The binder covered a mostly helical patch on a putative divalent-cation tolerance protein from Dinoroseobacter, where alanines and leucines lay among polar and charged side chains. It was a 113-residue nanobody, numbered here sequentially rather than by an antibody scheme. All structures and effects on binding were computational predictions, not measurements.

Target: MTEALAPETPLHLSVTCPDVETAKLLGRRALSARLVACANVLPGVSSLYWWQGTLCEDAEVLLSFKTLERHRTALAALIAQGHPYELPAITWIPVAMSDDLVAWITAETEG

Starting nanobody: QVQLQESGGGLVQPGGSLRLSCAASGTLADYTFLGWYRQAPGKERELVASIIRDVFTEYAESVEGRFTISRDNVKNTLYLQMNSLKPEDTAMYYCRDEETGSWGQGTQVTVSS

Co-folded model of the target and the binder:
């Protein structure tokens, strides 16, 4: 059972993408929707995982966002809607941030 | 719990217009990410248009310039204005709350001469 986070809780929300162009497209959509304050795109990720009994390795791109808990559900839905994978690995964690950074995130996501 | 109910479908001639409505009952999330989908006979359900709050809208290429998604926050109603209708727009149209995955019951749109 996940304990409820306060709506103003700062979050990192992340998803792996197949390539940089996909990550940038999803990042621009999230920024345009004012659901995030920034998007970081990190290429060069090696993803190792089990698939149908086989250990696989793929090159991926990590897309990471700074946002608030109040935007999490819409953000996750927007990312999933545009993501080419059937089950994109969308994850989030609460993070401590300076007051100034939280204020910036809040201002950029107020619509 | 949000429940969705579409209306406004019907039979219309090519080139005509219809406005679909999706009434939402219950409490919507503050973010209100909503979409219109359609499903033609024998086809998969496809996204037609989506809206987040009042500021972010997107459209399928096949309807861009002809359809307009909008919402009335006072009436808690989502709209799809469909202009310049073509026979290929014939489908069952559904509204969806993208945050919860909830669907409406659908309303039939038939474009025939």

In the starting model, binder Y31, F33 and E99 lay along the target helix bearing T73, A74, A77 and L78, while binder L47 and E98 met target Q81. CDR2 covered target S32 to L35, and its E58 formed a salt bridge with target R29. Each mutant was made from the best design so far, the incumbent.

## Mutant 1

The F33Y+F56V+E58D+G101K mutant was predicted to bind far less avidly than the starting design. It could not be placed reliably on the target. In CDR2, F56V removed a ring that had covered target S32 and A33, and E58D shortened the acid paired with target R29. Either could have mattered, but neither was separable from the added hydroxyl in CDR1 or the new lysine in CDR3.

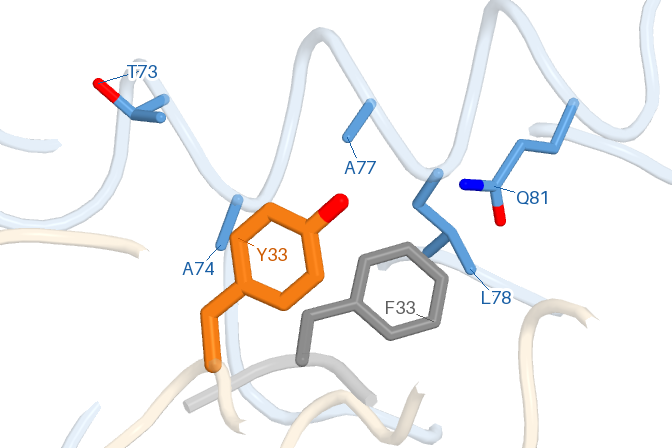
F33Y near target A77, L78 and Q81, with the old side chain gray, the new one orange and target residues blue. In every panel, a dashed line is a polar contact in that particular model; the discussion ignores those that don't recur across predictions.

## Mutant 2

Taken together, F33Y+E98L appeared to favor binding in the model, and this mutant became the incumbent. Binder Y33 kept the ring's contact with target A77 and L78. In CDR3, L98 gave up the glutamate's hydrogen bond to target Q81 and only grazed A77 and Q81, while binder R53 gained contact with target R34. Removing a charge beside a nonpolar patch may have helped, although neither substitution was tested alone.

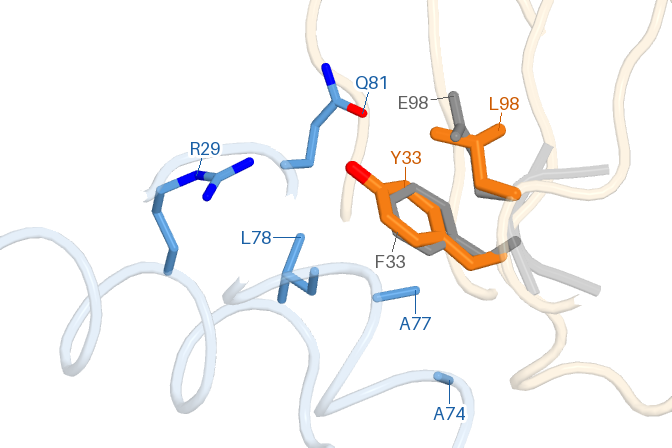
F33Y+E98L near target A77, L78 and Q81.

## Mutant 3

V55I+E99L was judged a loss for predicted binding. Binder I55 reached target R34, which binder R53 no longer packed against, and L99 lay on target T73 and A74 as the glutamate had. Binder Y37 gained a hydrogen bond to target Q81. The contacts did not clearly explain the decline.

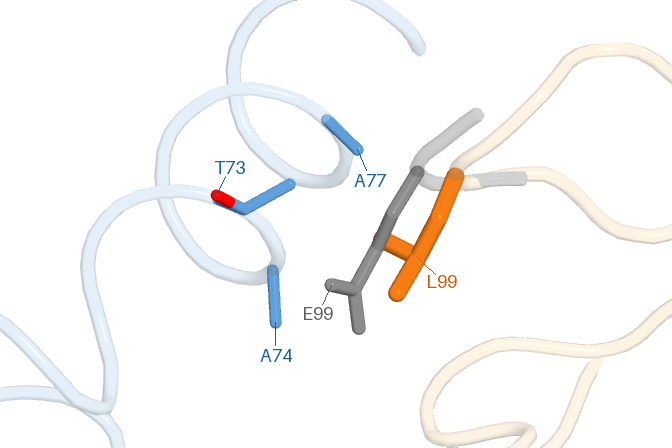
E99L near target T73, A74 and A77.

## Mutant 4

For Y31G+F56L, computed binding was lower. In the incumbent, binder Y31 had rested on target R70 and H71, whereas glycine merely brushed A74. Binder F56 had spanned target R29, S32, A33 and L78, but leucine retained only A33. Losing both broad aromatic surfaces plausibly explained the result.

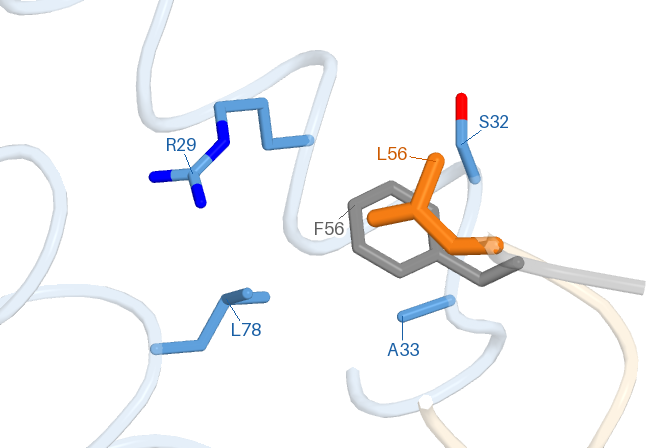
F56L near target R29, S32, A33 and L78.

## Mutant 5

The V55S mutant was predicted to bind more avidly than the incumbent and replaced it. Neither side chain at this CDR2 position made steady contact with the target. Binder R53 even lost a hydrogen bond to the backbone of target T109, and binder F56 lost contact with target R29. The contacts therefore left the gain unexplained, though serine may have better suited an exposed loop.

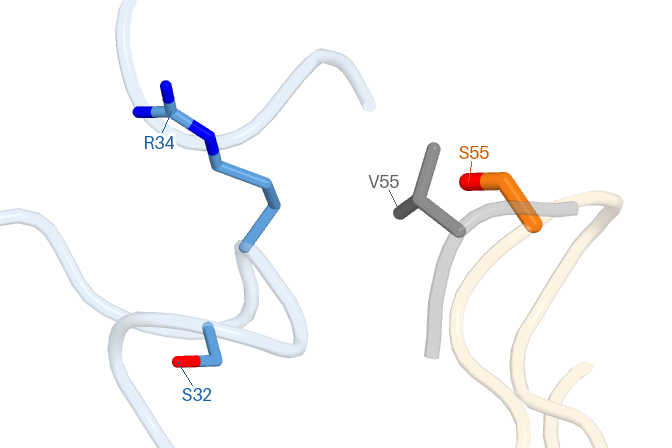
V55S near target S32 and R34.

## Mutant 6

In combination, T32V+F56T appeared to disfavor modelled binding strongly. No dependable complex emerged. Binder T32 had touched target A74, and valine preserved its shape. The small, polar threonine at binder position 56 was the more drastic change, being poorly suited to replace a ring over target S32 and A33.

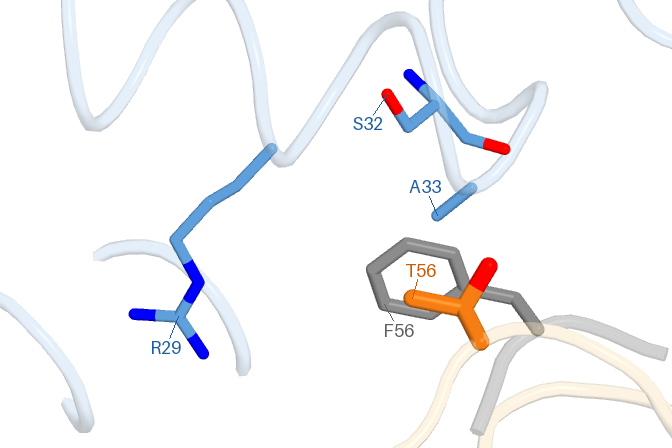
F56T near target R29, S32 and A33.

## Mutant 7

T32Y+Y33W+R53M+E99D amounted to a large predicted loss for binding. Its position on the target was uncertain. The CDR1 substitutions added bulk facing target A74, A77 and L78, and E99D shortened the side chain lying on target T73 and A74. R53M removed the guanidinium group from a residue that had hydrogen-bonded to the backbone of target A33 and R34. No single cause could be assigned.

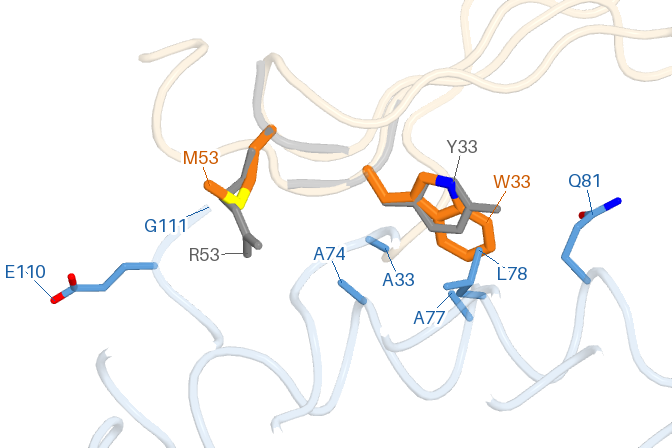
R53M+Y33W near target A33, A77, L78 and G111, with the mutant laid onto the earlier design's pose.

## Mutant 8

For T32V, computed binding was steady, and the incumbent was retained. Valine touched target A74 as threonine had, and binder E99 gained a hydrogen bond to that residue's backbone. The hydroxyl thus seemed dispensable, which pointed to F56T as the main liability in mutant 6.

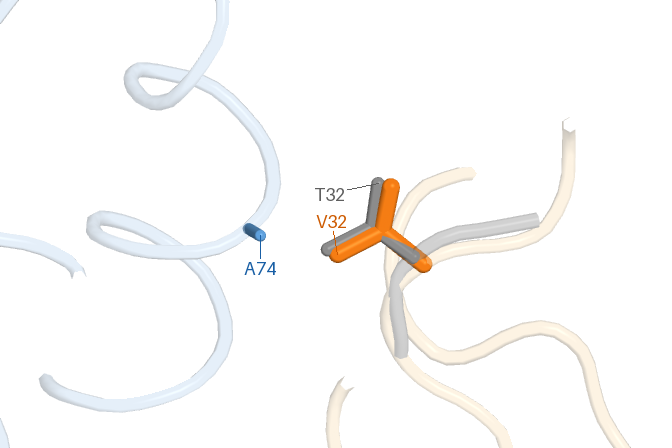
T32V near target A74.

## Mutant 9

The E99P mutant was expected to bind about as well as the incumbent and was not kept. Proline stayed on target T73 and exchanged contact with A74 for A77. This CDR3 position apparently did not require a negative charge.

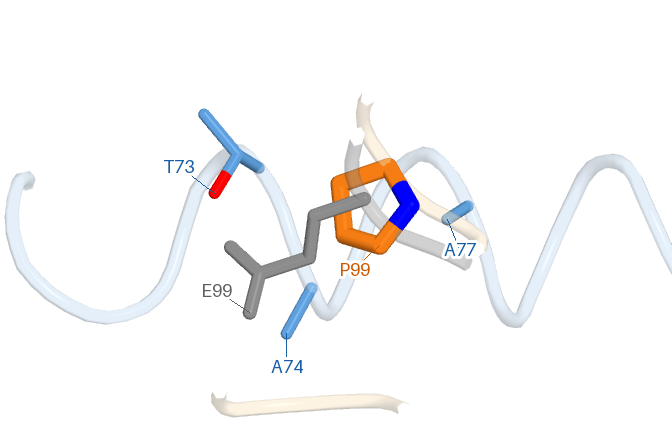
E99P near target T73, A74 and A77.

## Mutant 10

As a set, L28I+L34Q+F56V+E58D appeared to disfavor predicted binding heavily. The model settled on no binding mode. Binder L28 and L34 had made no steady target contact, though changing them could have disturbed the fold. As in mutant 1, F56V+E58D shrank the side chains serving target S32, A33 and R29, making that pair the common suspect.

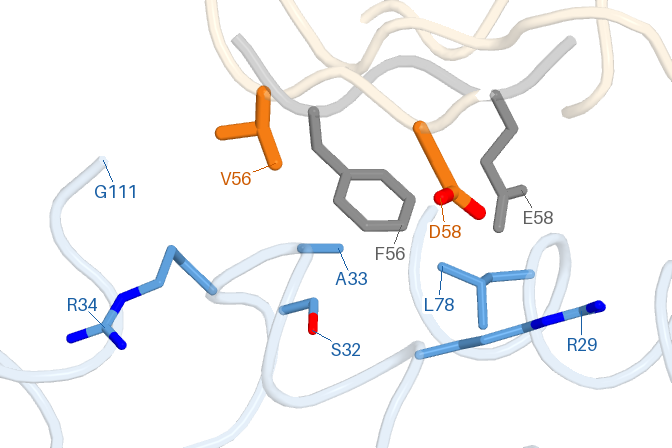
F56V+E58D near target R29, S32 and A33.

## Mutant 11

E58Y+E99Y registered as a large loss for computed binding. No trustworthy placement was found. Tyrosine at binder position 58 could not form the salt bridge with target R29, and the second tyrosine put a bulky ring where glutamate had met target T73 and A74. Either change could have been responsible.

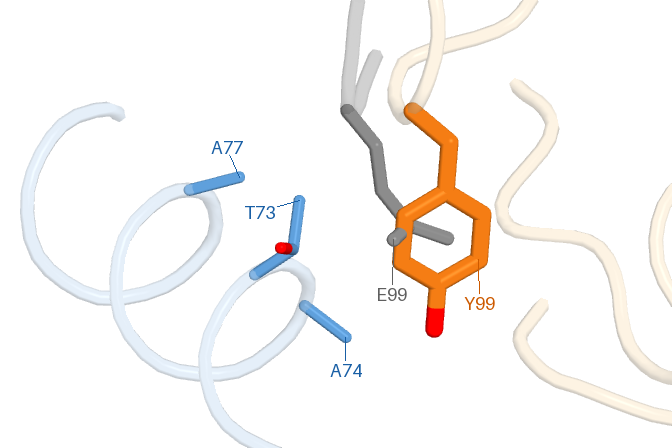
E99Y near target T73, A74 and A77.

## Mutant 12

For F56D+E58L, predicted binding was far lower. The complex was again poorly defined. The substitutions put a charge where a ring had covered target S32 and A33, and a nonpolar group where an acid had paired with target R29. Moving the acid along CDR2 apparently did not compensate.

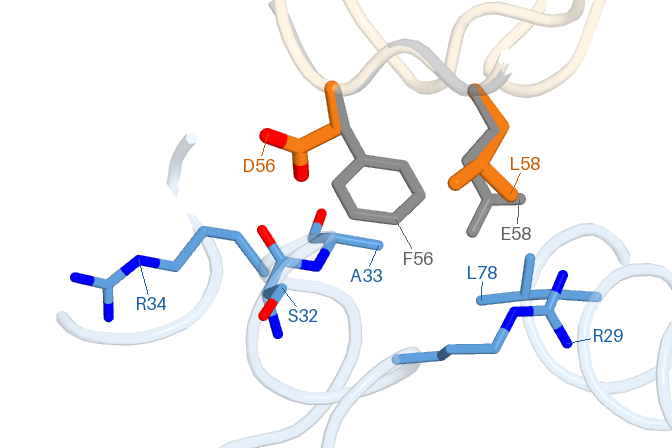
F56D+E58L near target R29, S32 and A33, with the mutant laid onto the earlier design's pose.

## Mutant 13

The Y33F+S55V+T57L+L98E mutant was predicted to bind far less avidly than the incumbent. Binder F33 touched target A77, L78 and Q81, V55 grazed target S32, and L57 made no steady contact. Binder E98 only skimmed target A77 and Q81, without its original hydrogen bond, and binder L47 lost contact with Q81. Apart from T57L, this was the starting sequence, so the decline was consistent with undoing the earlier gains.

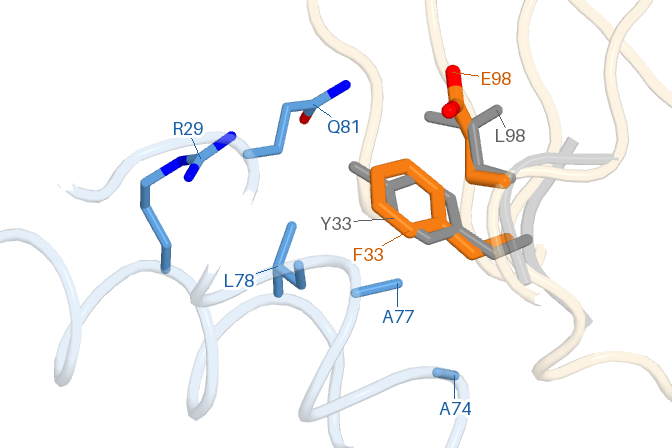
Y33F+L98E near target A77, L78 and Q81.

## Mutant 14

Taken together, I52V+R53Q appeared to disfavor binding strongly in the model. No convincing arrangement was obtained. Valine trimmed a CDR2 side chain that had rested on target L35 and L78. Glutamine, shorter than arginine and uncharged, may have been unable to maintain the hydrogen bonds to the backbone of target A33 and R34.

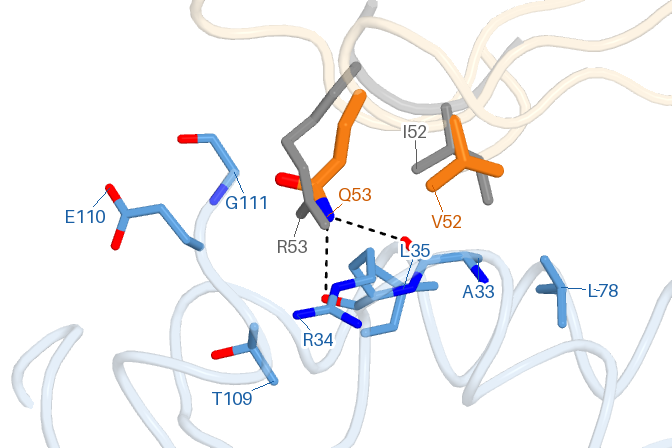
R53Q+I52V near target A33, R34, L35 and L78.

## Mutant 15

T32V+E58D was judged a loss for predicted binding. Binder V32 still touched target A74, and D58 preserved the salt bridge with target R29. Because T32V alone had been neutral, E58D was the likely cause. The shorter acid may have reached the arginine only with less favorable geometry.

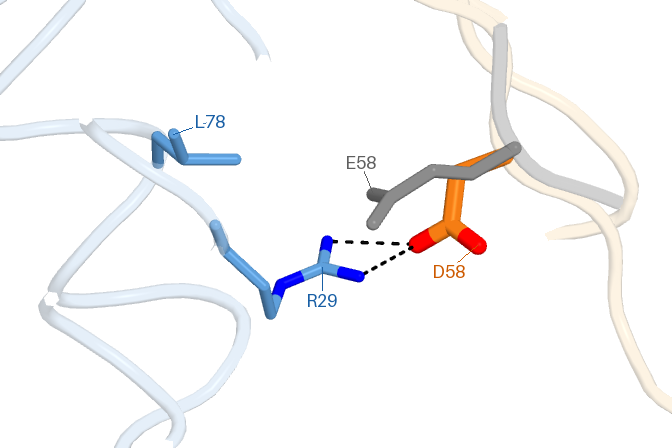
E58D near target R29 and L78.

## Mutant 16

For T32V+I52V+T57L+L98M, computed binding was higher, and this mutant became the incumbent. Binder V52 kept target L35 and traded L78 for A33, while the flexible M98 settled against target Q81. Binder V32 stayed on target A74, and L57 made no steady contact. Binder R53 gained hydrogen bonds to target H71 and the T109 backbone, and binder E99 bonded to the backbone of target A74. No substitution could be credited individually, but the tolerance of V52 here implicated R53Q in mutant 14.

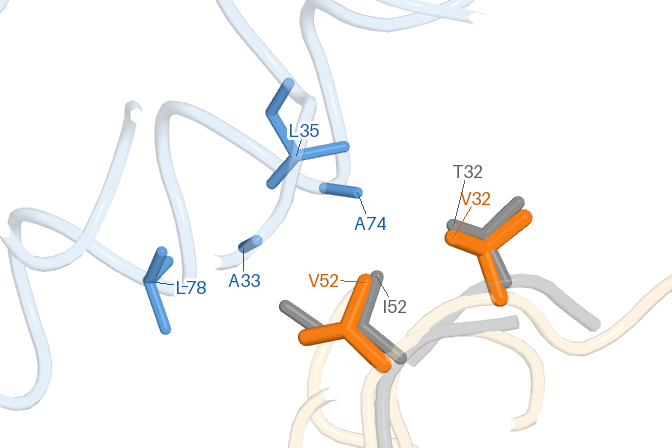
I52V+T32V near target A33, L35, A74 and L78.

## Mutant 17

The Y33W+V52I mutant was predicted to bind far less avidly than the incumbent. It could not be positioned with confidence. Binder Y33 had lain on target A77 and L78, and V52 on target A33 and L35. Isoleucine had been accommodated in earlier designs, whereas tryptophan had also featured in mutant 7, suggesting that the larger ring crowded the helix.

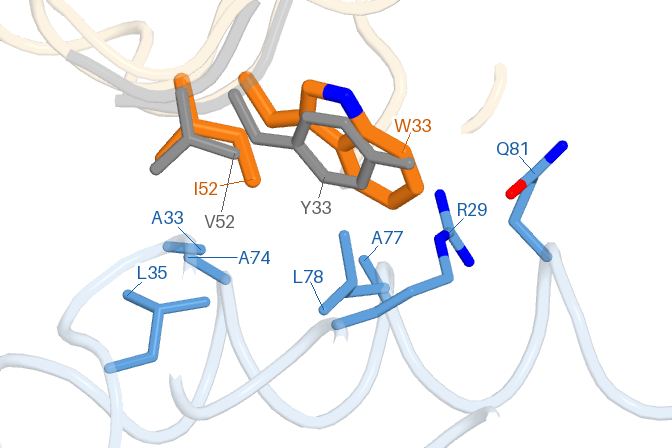
Y33W+V52I near target A33, L35, A77 and L78.

## The resulting design

Mutant 16 was best overall, differing from the start by T32V+F33Y+I52V+V55S+T57L+E98M. Its predicted binding was far better than that of the starting design, and its interface was modelled with confidence.

Final nanobody: QVQLQESGGGLVQPGGSLRLSCAASGTLADYVYLGWYRQAPGKERELVASIVRDSFLEYAESVEGRFTISRDNVKNTLYLQMNSLKPEDTAMYYCRDMETGSWGQGTQVTVSS

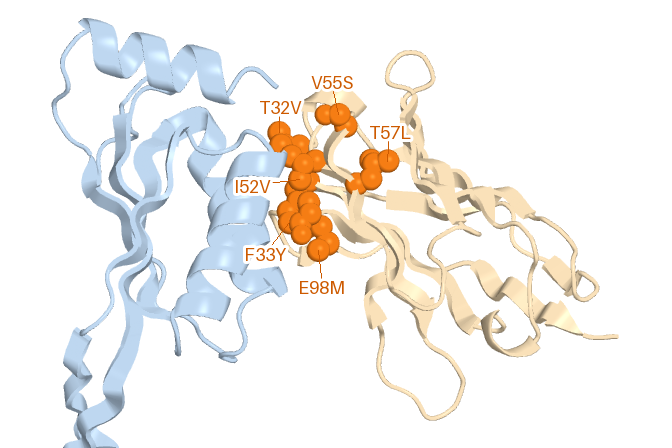
The final complex, with the target pale blue, the binder pale orange and side chains that differ from the start shown as orange spheres.

## What the predictions favored

Along the target helix, the predictions favored binder Y33 over A77 and L78, with a small threonine or valine at binder position 32 against A74. Target Q81 was best served by uncharged M98 alongside framework L47 and a hydrogen bond from Y37. Binder position 99 accepted glutamate or proline near target T73.

In CDR2, they favored a branched nonpolar residue at position 52 against target L35, and R53 to hydrogen-bond with target H71 and the backbone of A33, R34 and T109. They also favored the F56 ring over target R29, S32 and A33, a full-length E58 opposite R29, and serine rather than valine at position 55.

The changes to avoid were tryptophan at binder position 33 and replacement of R53, F56 or E58. Every mutant carrying one of these had poorer predicted binding, although each also carried other substitutions.